Sequence changes in an antibody Fv against an archaeal ferredoxin family protein

The target is a ferredoxin family protein from Archaea: MQVRVNPEYCKGCGLCILVCPRGVFKQGSSLSERGYFLPIVNSPEKCANWKRKDKKRAVCEMCILTCPDHALDWDASGGKDR

The starting Fv, with its heavy and light chains each numbered sequentially: VH: EVQLVQSGAEVKKPGESLRISCKGSGYDFTDSYMSWVRQMPGKGLEWMGRIYPDLSLTNYSPSFQGHVTLSADKSISTAYLQWSSLKASDTAIYYCARADLYGPGGLDSWGQGTLVTVSS VL: DIQMTQSPSSLSASVGDRVTITCRASQSISKIVNWYQQKPGKAPKLLIYAASRLQSGVPSRFSGRLSGTDFTLTISSLQPEDFATYYCQQQNANSGTFGQGTKVEIK

Computed backbone of the complex, before any changes:
Amino acid sequence: MQVRVNPEYCKGCGLCILVCPRGVFKQGSSLSERGYFLPIVNSPEKCANWKRKDKKRAVCEMCILTCPDHALDWDASGGKDR
Amino acid sequence: EVQLVQSGAEVKKPGESLRISCKGSGYDFTDSYMSWVRQMPGKGLEWMGRIYPDLSLTNYSPSFQGHVTLSADKSISTAYLQWSSLKASDTAIYYCARADLYGPGGLDSWGQGTLVTVSS
Amino acid sequence: DIQMTQSPSSLSASVGDRVTITCRASQSISKIVNWYQQKPGKAPKLLIYAASRLQSGVPSRFSGRLSGTDFTLTISSLQPEDFATYYCQQQNANSGTFGQGTKVEIK
């Protein structure tokens, strides 16, 4: 389970970087096509949801619920979601 | 069972320093945030800030930035709230409260509160 | 800085009444909105988290709803143990602002 940033919605506010205590995101240095410096998923393996051992435990949703532009969701590719 | 046990009531004078504590048990202390919440006599709840104990990562409310220090010792599952110089307006009950990282950030467990009285 | 304007500040109601409490956020930037119940001399208790999710052990007569910047707590049929003060809270990356509280009193 891996978070991704949708460049079509994200306006680069950086709140996901601030709210994540595990350092999953960092500030990117390249402009998007819309002209924003977007956060990047720098360290997805640090996410609390990375290789979850207890499937009954709730997932961490802090970054997704904090995002004002709804630009974060889960990457469904390559995982058990297939 | 998750429990948060806070240190006992304090009576202090303005200008004195103080550190109060909150010991967590029944969960992995490093899988959560610990928030501190002030309640002045007869008033509502005020969020002071939080700490992520695993990395000692802090976020402060602007109203409390520079006035208090949050810290934690994860080896003993204990969070701390500290003043370097108390004011009479610091008279209040102080709660610690946990937000499980595995969830959307609700304060689902609370300490019993620590009454701090600051008077001349 | 998010401000949470909670209304009403107090209300009187009878057992069995439907009660609705509203919080309005100054900006709609987070869905991390929580509701707490506090009785005199006690620590607050979480009722609702993430706007509408019911905390374990909380009766189903409590519900939460988000509409735009308006967050509501509803008690569908007020019980004697529900007379308390209720607080909303919005959390974002660097704040956890509470509303001023709503005292629910017996009529």

All structures and binding outcomes described here are computed predictions, not experimental measurements.

The first mutant carries two heavy chain changes, Y to K at position 33 and Y to H at position 52. Heavy Y33 hydrogen bonds to the backbone of target V19 and rests against P21 and M62, while heavy Y52 touches target P21 and hydrogen bonds to R22. Relative to the starting design, the predicted outcome is a large loss of binding, and neither change is kept. The mutant cannot be placed reliably on the target. Loss of tyrosine packing around P21 or a new positive charge near R22 may be responsible.

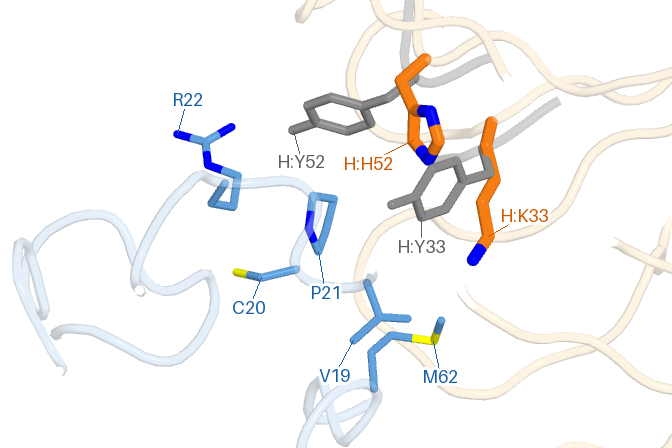
Heavy Y to K at position 33 and Y to H at position 52 near target V19, P21, R22 and M62, with old side chains gray, new ones orange and target residues blue. In every panel, a dashed line is a polar contact in that particular model; a bond that most other predictions lack is treated as absent in the text.

The second mutant combines heavy G to W at position 105 with light I to L at position 32. The glycine has no stable target contact, and the isoleucine touches target L65. Predicted binding is improved, and this becomes the best design so far. Heavy W105 lies across target C60, E61, M62 and L65, and light L32 reaches T66 as well as L65, although heavy L101 loses contact with target R22, A48 and C60. The large ring plausibly buries nonpolar surface that glycine leaves uncovered, but its contribution cannot be separated from that of the leucine.

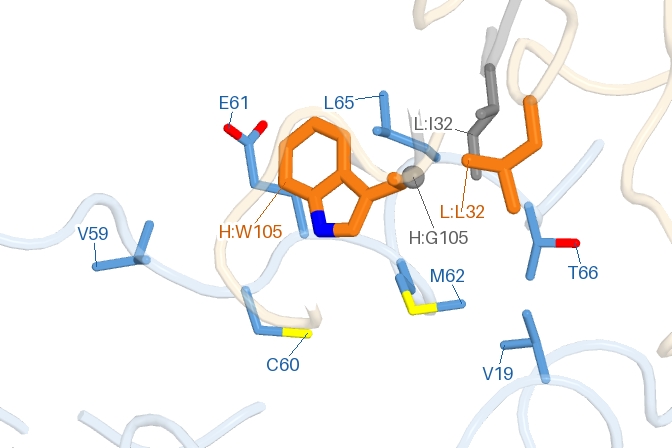
Heavy G to W at position 105 and light I to L at position 32, with target C60, E61, M62, L65 and T66.

Heavy F to I at position 29 replaces a CDR-H1 residue that makes no lasting contact with the target. The change leaves predicted binding about the same and is not kept. The isoleucine also stays out of the interface, and a new hydrogen bond from light S30 to the backbone of target T66 brings no evident benefit.

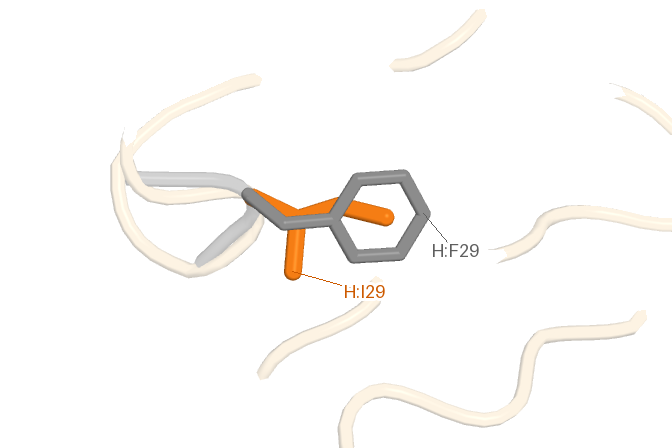
Heavy F to I at position 29, with no target residue close enough to draw.

Heavy Y to F at position 102 removes the hydroxyl from a CDR-H3 residue that hydrogen bonds to the backbone of target A48 and lies against A48, R57 and A58. The change is expected to leave affinity essentially intact, and the best design so far keeps its tyrosine. The phenylalanine lacks the hydrogen bond but preserves the packing and adds target R52, while the salt bridge to target R22 passes from heavy D31 to heavy D54. The ring appears to matter more than the hydroxyl.

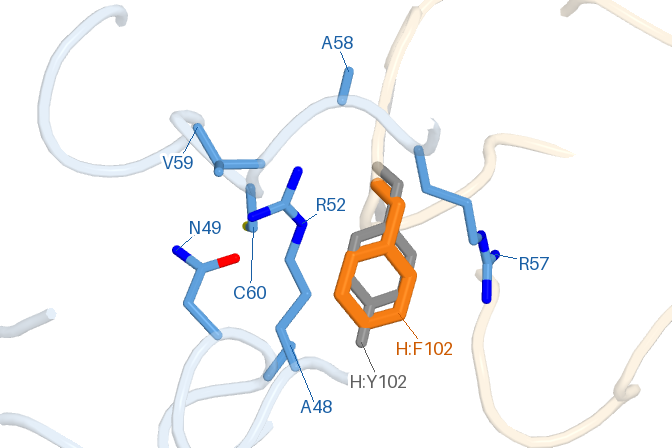
Heavy Y to F at position 102, with target A48, R52, R57 and A58.

The next mutant pairs heavy Y to R at position 52 with heavy Y to S at position 102. The first tyrosine contacts target P21 and R22, and the second contacts A48, R57 and A58. The mutant is predicted to bind far less strongly than the best design so far and is discarded. No dependable bound structure emerges. Both changes remove an aromatic ring, and the arginine may also be repelled by target R22.

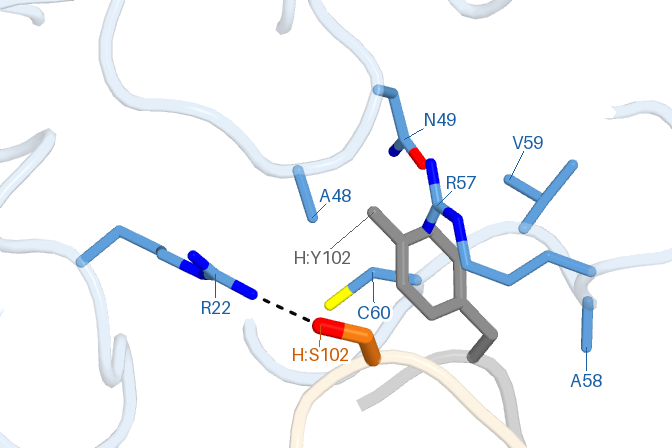
Heavy Y to S at position 102, with target R22, A48, R57 and A58.

Heavy Y to F at position 33 alters the tyrosine that hydrogen bonds to the backbone of target V19 and touches P21 and M62. Compared with the best design so far, the predicted outcome is a gain in binding, and the change is carried forward. Heavy F33 keeps the contacts with P21 and M62 without the hydrogen bond. Heavy L101 regains target A48 and C60, and heavy D54 replaces heavy D31 as the partner of target R22. Burying a hydroxyl costs its interactions with water, and between a proline and a methionine the hydrogen bond may not repay that cost.

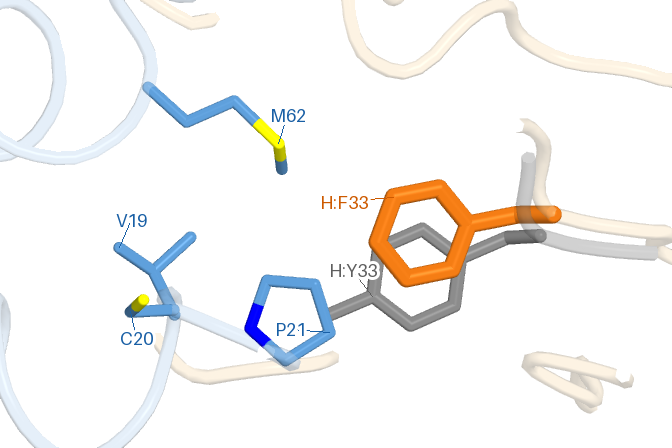
Heavy Y to F at position 33, with target V19, C20, P21 and M62.

Heavy Y to K at position 52 is then combined with heavy L to F at position 101. The tyrosine sits against target P21 and R22, and the leucine against P21, A48 and C60. Modelled binding is severely impaired, and both changes are dropped. The mutant's position on the target is uncertain. A lysine beside target R22 may be unfavorable, and phenylalanine may be too bulky for the space that leucine fills.

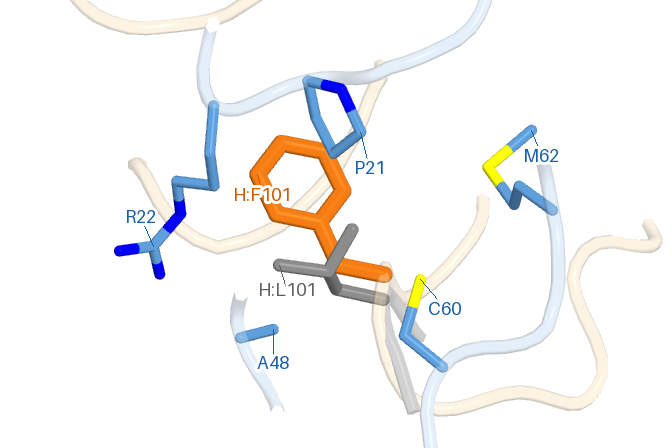
Heavy L to F at position 101, with target P21, R22, A48, C60 and M62.

Another mutant joins heavy R to G at position 50 with heavy L to R at position 101. Heavy R50 only grazes target V19 and M62, whereas heavy L101 nestles against P21, A48 and C60. Together the changes greatly weaken predicted binding and are rejected. No trustworthy contacts can be assigned. A charge in the leucine's nonpolar surroundings is probably costly, and glycine could also loosen the base of CDR-H2.

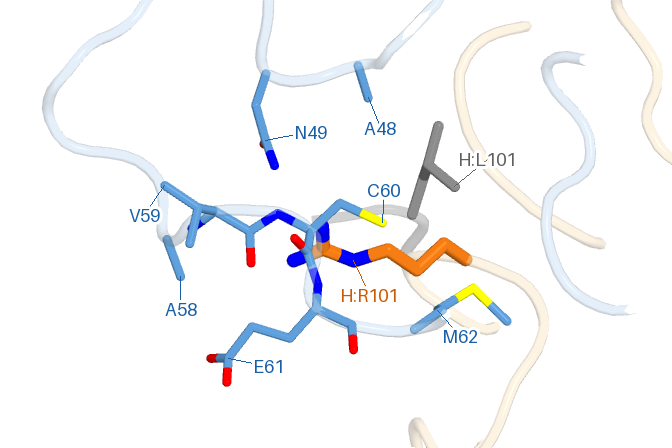
Heavy L to R at position 101, with the mutant laid onto the earlier design's pose near target A48, V59, C60 and M62.

Heavy R to K at position 50 is next paired with light S to G at position 30. The arginine has only marginal contact with target V19 and M62, while the serine hydrogen bonds to the backbone of target L65 and touches T66. The pair is expected to raise affinity, and both changes enter the best design so far. Heavy K50 makes no stable target contact, and light G30 forms a backbone-to-backbone hydrogen bond with target T66. Light L32 gains target M62, light A93 gains L18 and a backbone hydrogen bond to T66, and light A50 loses its packing against L65. Glycine may let the light chain settle closer to the target, though the lysine could also contribute.

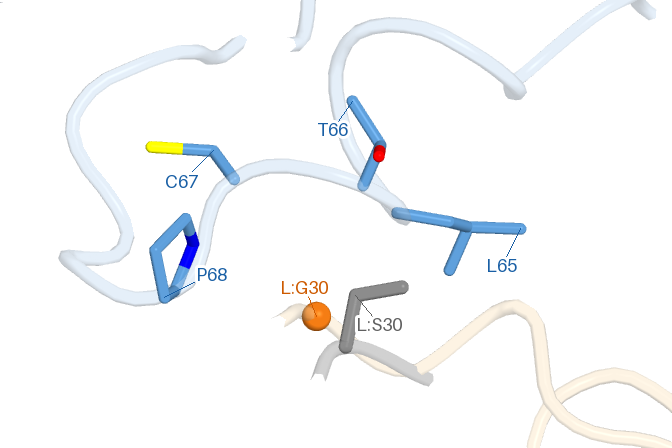
Light S to G at position 30, with target L65, T66, C67 and P68.

Heavy F to I at position 29 recurs in this new background, where the phenylalanine still has no persistent target contact. The mutant is predicted to bind about as strongly as the best design so far and is not adopted. The isoleucine adds no contact, consistent with a position outside the binding surface.

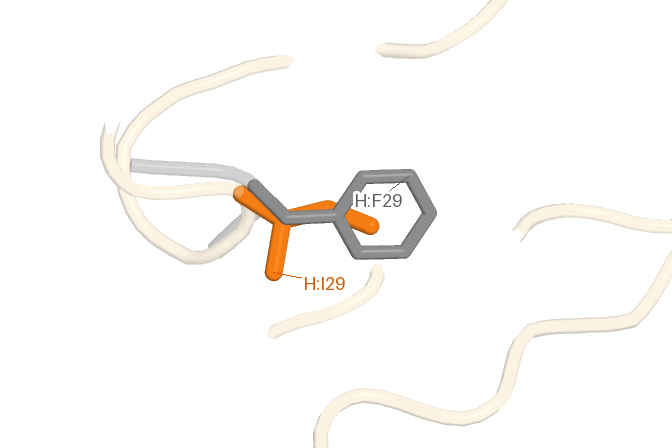
Heavy F to I at position 29, with no target residue within drawing range.

The following mutant has heavy D to F at position 54 and light G to V at position 30. The aspartate forms a salt bridge with target R22, and the glycine bonds to the backbone of target T66. Against the best design so far, the computed outcome is a large loss of binding, so neither change is retained. Heavy F54 finds no stable contact, and heavy D31 takes over R22. Light V30 touches target L65, T66 and P68 but lacks the backbone hydrogen bond. Light L32 loses target M62, light N92 its hydrogen bond to T66, and light A93 its contact with L18, although light N94 gains a hydrogen bond to the L18 backbone. The branched valine may wedge the light chain out of position, and removing the aspartate may add to the penalty.

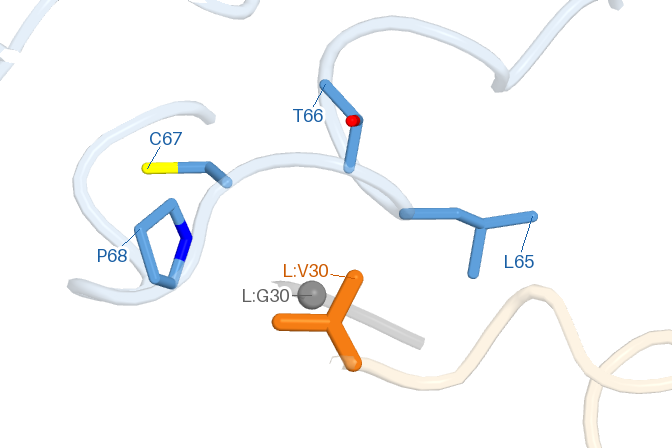
Light G to V at position 30, with target L65, T66, C67 and P68.

Heavy L to I at position 101 and heavy W to F at position 105 are made together in CDR-H3. The leucine contacts target P21, A48 and C60, and the tryptophan covers C60, E61, M62 and L65. Predicted binding is essentially unchanged, and the best design so far stands. Heavy I101 touches target M62 instead, heavy F105 keeps E61, M62 and L65, and heavy Y102 exchanges target A58 for C60. This surface seems able to accommodate similar hydrophobic side chains by repacking.

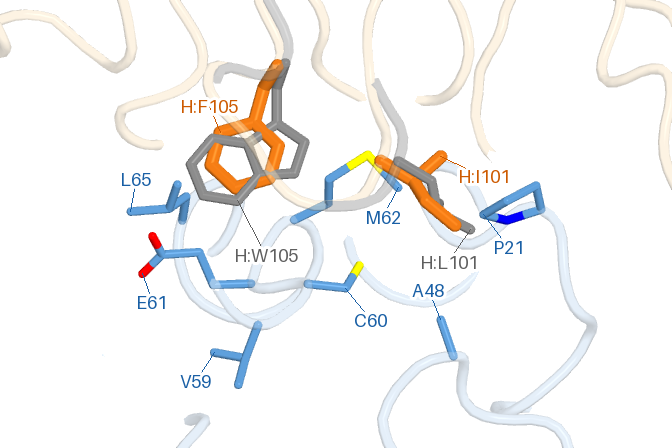
Heavy L to I at position 101 and W to F at position 105, with target P21, A48, C60, E61, M62 and L65.

Heavy D to E at position 108 lengthens an acidic residue that does not consistently touch the target. The change leaves modelled binding about where it was and is not carried forward. The glutamate likewise makes no stable contact, and heavy Y102 loses target A58 at no apparent cost.

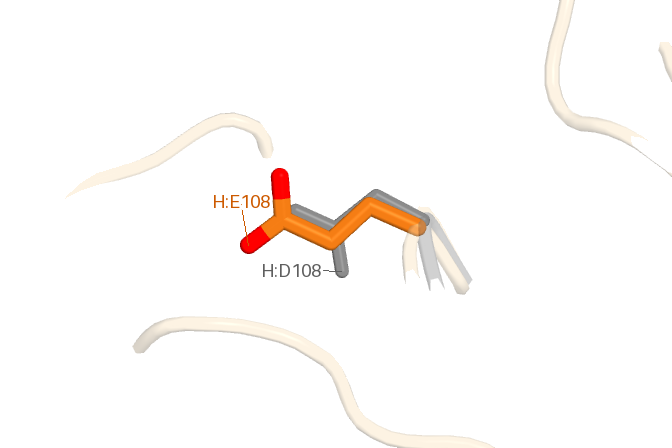
Heavy D to E at position 108, with no target residue near enough to show.

Heavy L to M at position 57 accompanies light A to S at position 50. The leucine rests on target P21, and the alanine just brushes target L65. Affinity is expected to stay about the same, and the changes are not kept. Each new residue reproduces the contact of the old one, while heavy L55 gains target R22 and light K31 loses its packing against L65. Both positions appear to tolerate a side chain of similar size.

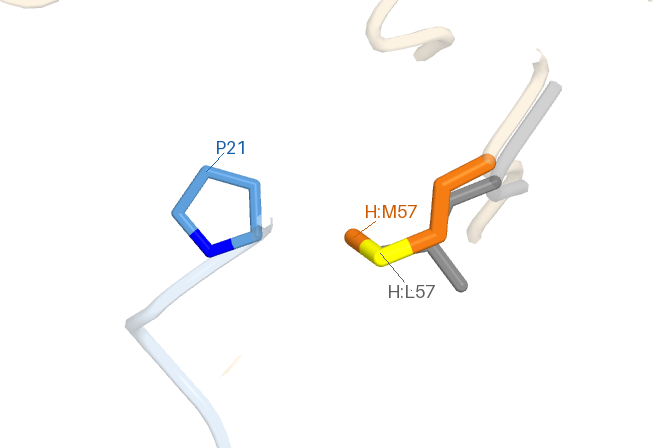
Heavy L to M at position 57, with target P21.

Heavy Y to F at position 102 is made again, with the tyrosine now touching target V59 as well as A48, R57 and A58, and still bonding to the A48 backbone. The mutant is predicted to bind about as strongly as the best design so far, which is retained. The phenylalanine contacts target A48, R52, R57, V59 and C60, again suggesting that the hydroxyl is dispensable when the ring remains.

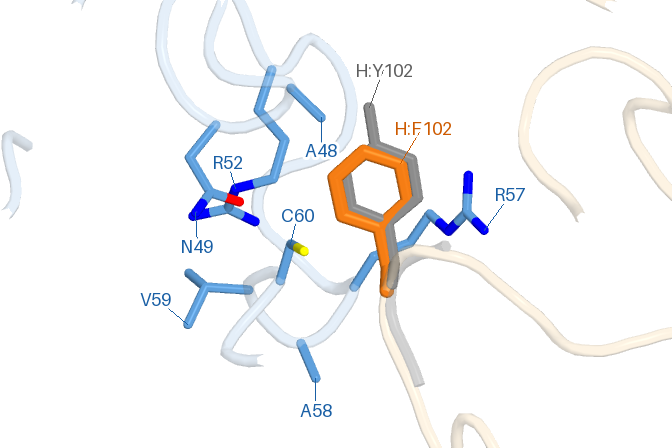
Heavy Y to F at position 102, with target A48, R52, R57, V59 and C60.

Heavy Y to N at position 102 is combined with light R to Q at position 53. The tyrosine lies against target A48 and R57 through V59, and the arginine forms a salt bridge with target E61. Relative to the best design so far, the predicted outcome is a loss of binding, and the mutant is set aside. Heavy N102 touches only V59, and light Q53 has no stable contact. The salt bridge from heavy D100 to target R57 and the hydrogen bond from light A93 to T66 disappear, and heavy L101 shifts from target A48 to M62. The missing ring, the missing charge or both could account for the result.

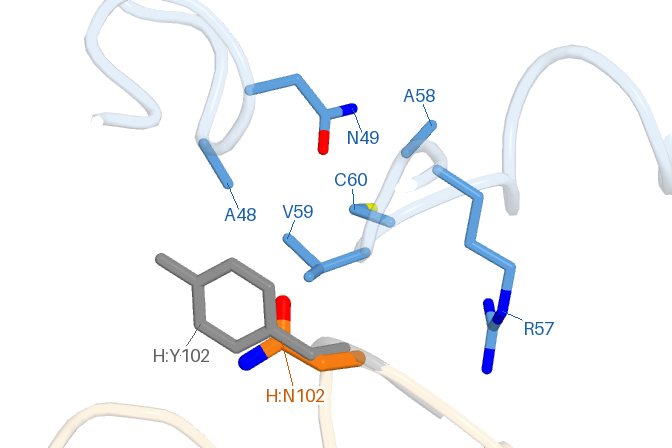
Heavy Y to N at position 102, with target A48, R57, A58 and V59.

The overall best design carries heavy Y to F at position 33, R to K at position 50 and G to W at position 105, with light S to G at position 30 and I to L at position 32. It is predicted to bind far better than the starting design, and its interface is modelled with confidence.

Its sequence is: VH: EVQLVQSGAEVKKPGESLRISCKGSGYDFTDSFMSWVRQMPGKGLEWMGKIYPDLSLTNYSPSFQGHVTLSADKSISTAYLQWSSLKASDTAIYYCARADLYGPWGLDSWGQGTLVTVSS VL: DIQMTQSPSSLSASVGDRVTITCRASQSIGKLVNWYQQKPGKAPKLLIYAASRLQSGVPSRFSGRLSGTDFTLTISSLQPEDFATYYCQQQNANSGTFGQGTKVEIK

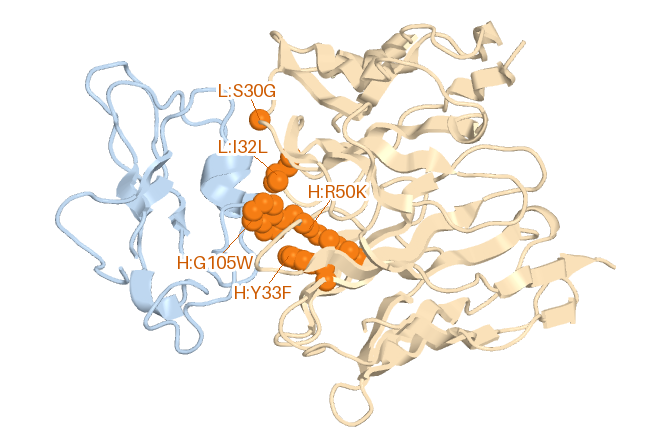
The whole final complex, with the target pale blue, the binder pale orange and the side chains that differ from the start as orange spheres.

The predictions favor a binder that covers target P21 and the surface around C60, M62 and L65 with aromatic and aliphatic side chains. Phenylalanine is preferred to tyrosine at heavy 33, the only gain traced to a single change. Heavy 52 is best left as tyrosine, and heavy 102 accepts tyrosine or phenylalanine. Heavy 101 and 105 suit an aliphatic and an aromatic residue respectively, either leucine with tryptophan or isoleucine with phenylalanine. In the light chain, the favored arrangement has glycine at 30 bonding to the backbone of target T66, leucine at 32 against M62, L65 and T66, and residues 92 to 94 meeting L18 and T66. Complementary charges surround this core, with heavy D54 facing target R22, heavy D31 and D100 facing target R57, and light R53 facing target E61.

The predictions disfavor mutants that put a positive charge at heavy 33, 52 or 101, near target P21 and R22. They also disfavor those that replace the ring at heavy 102 with a small polar residue, put valine at light 30, or remove the charge at heavy 54 or light 53. Each of these cautions rests on paired changes, so the individual penalties are inferred. The conservative changes tried at heavy 29, 57 and 108 and at light 50 offer no predicted advantage.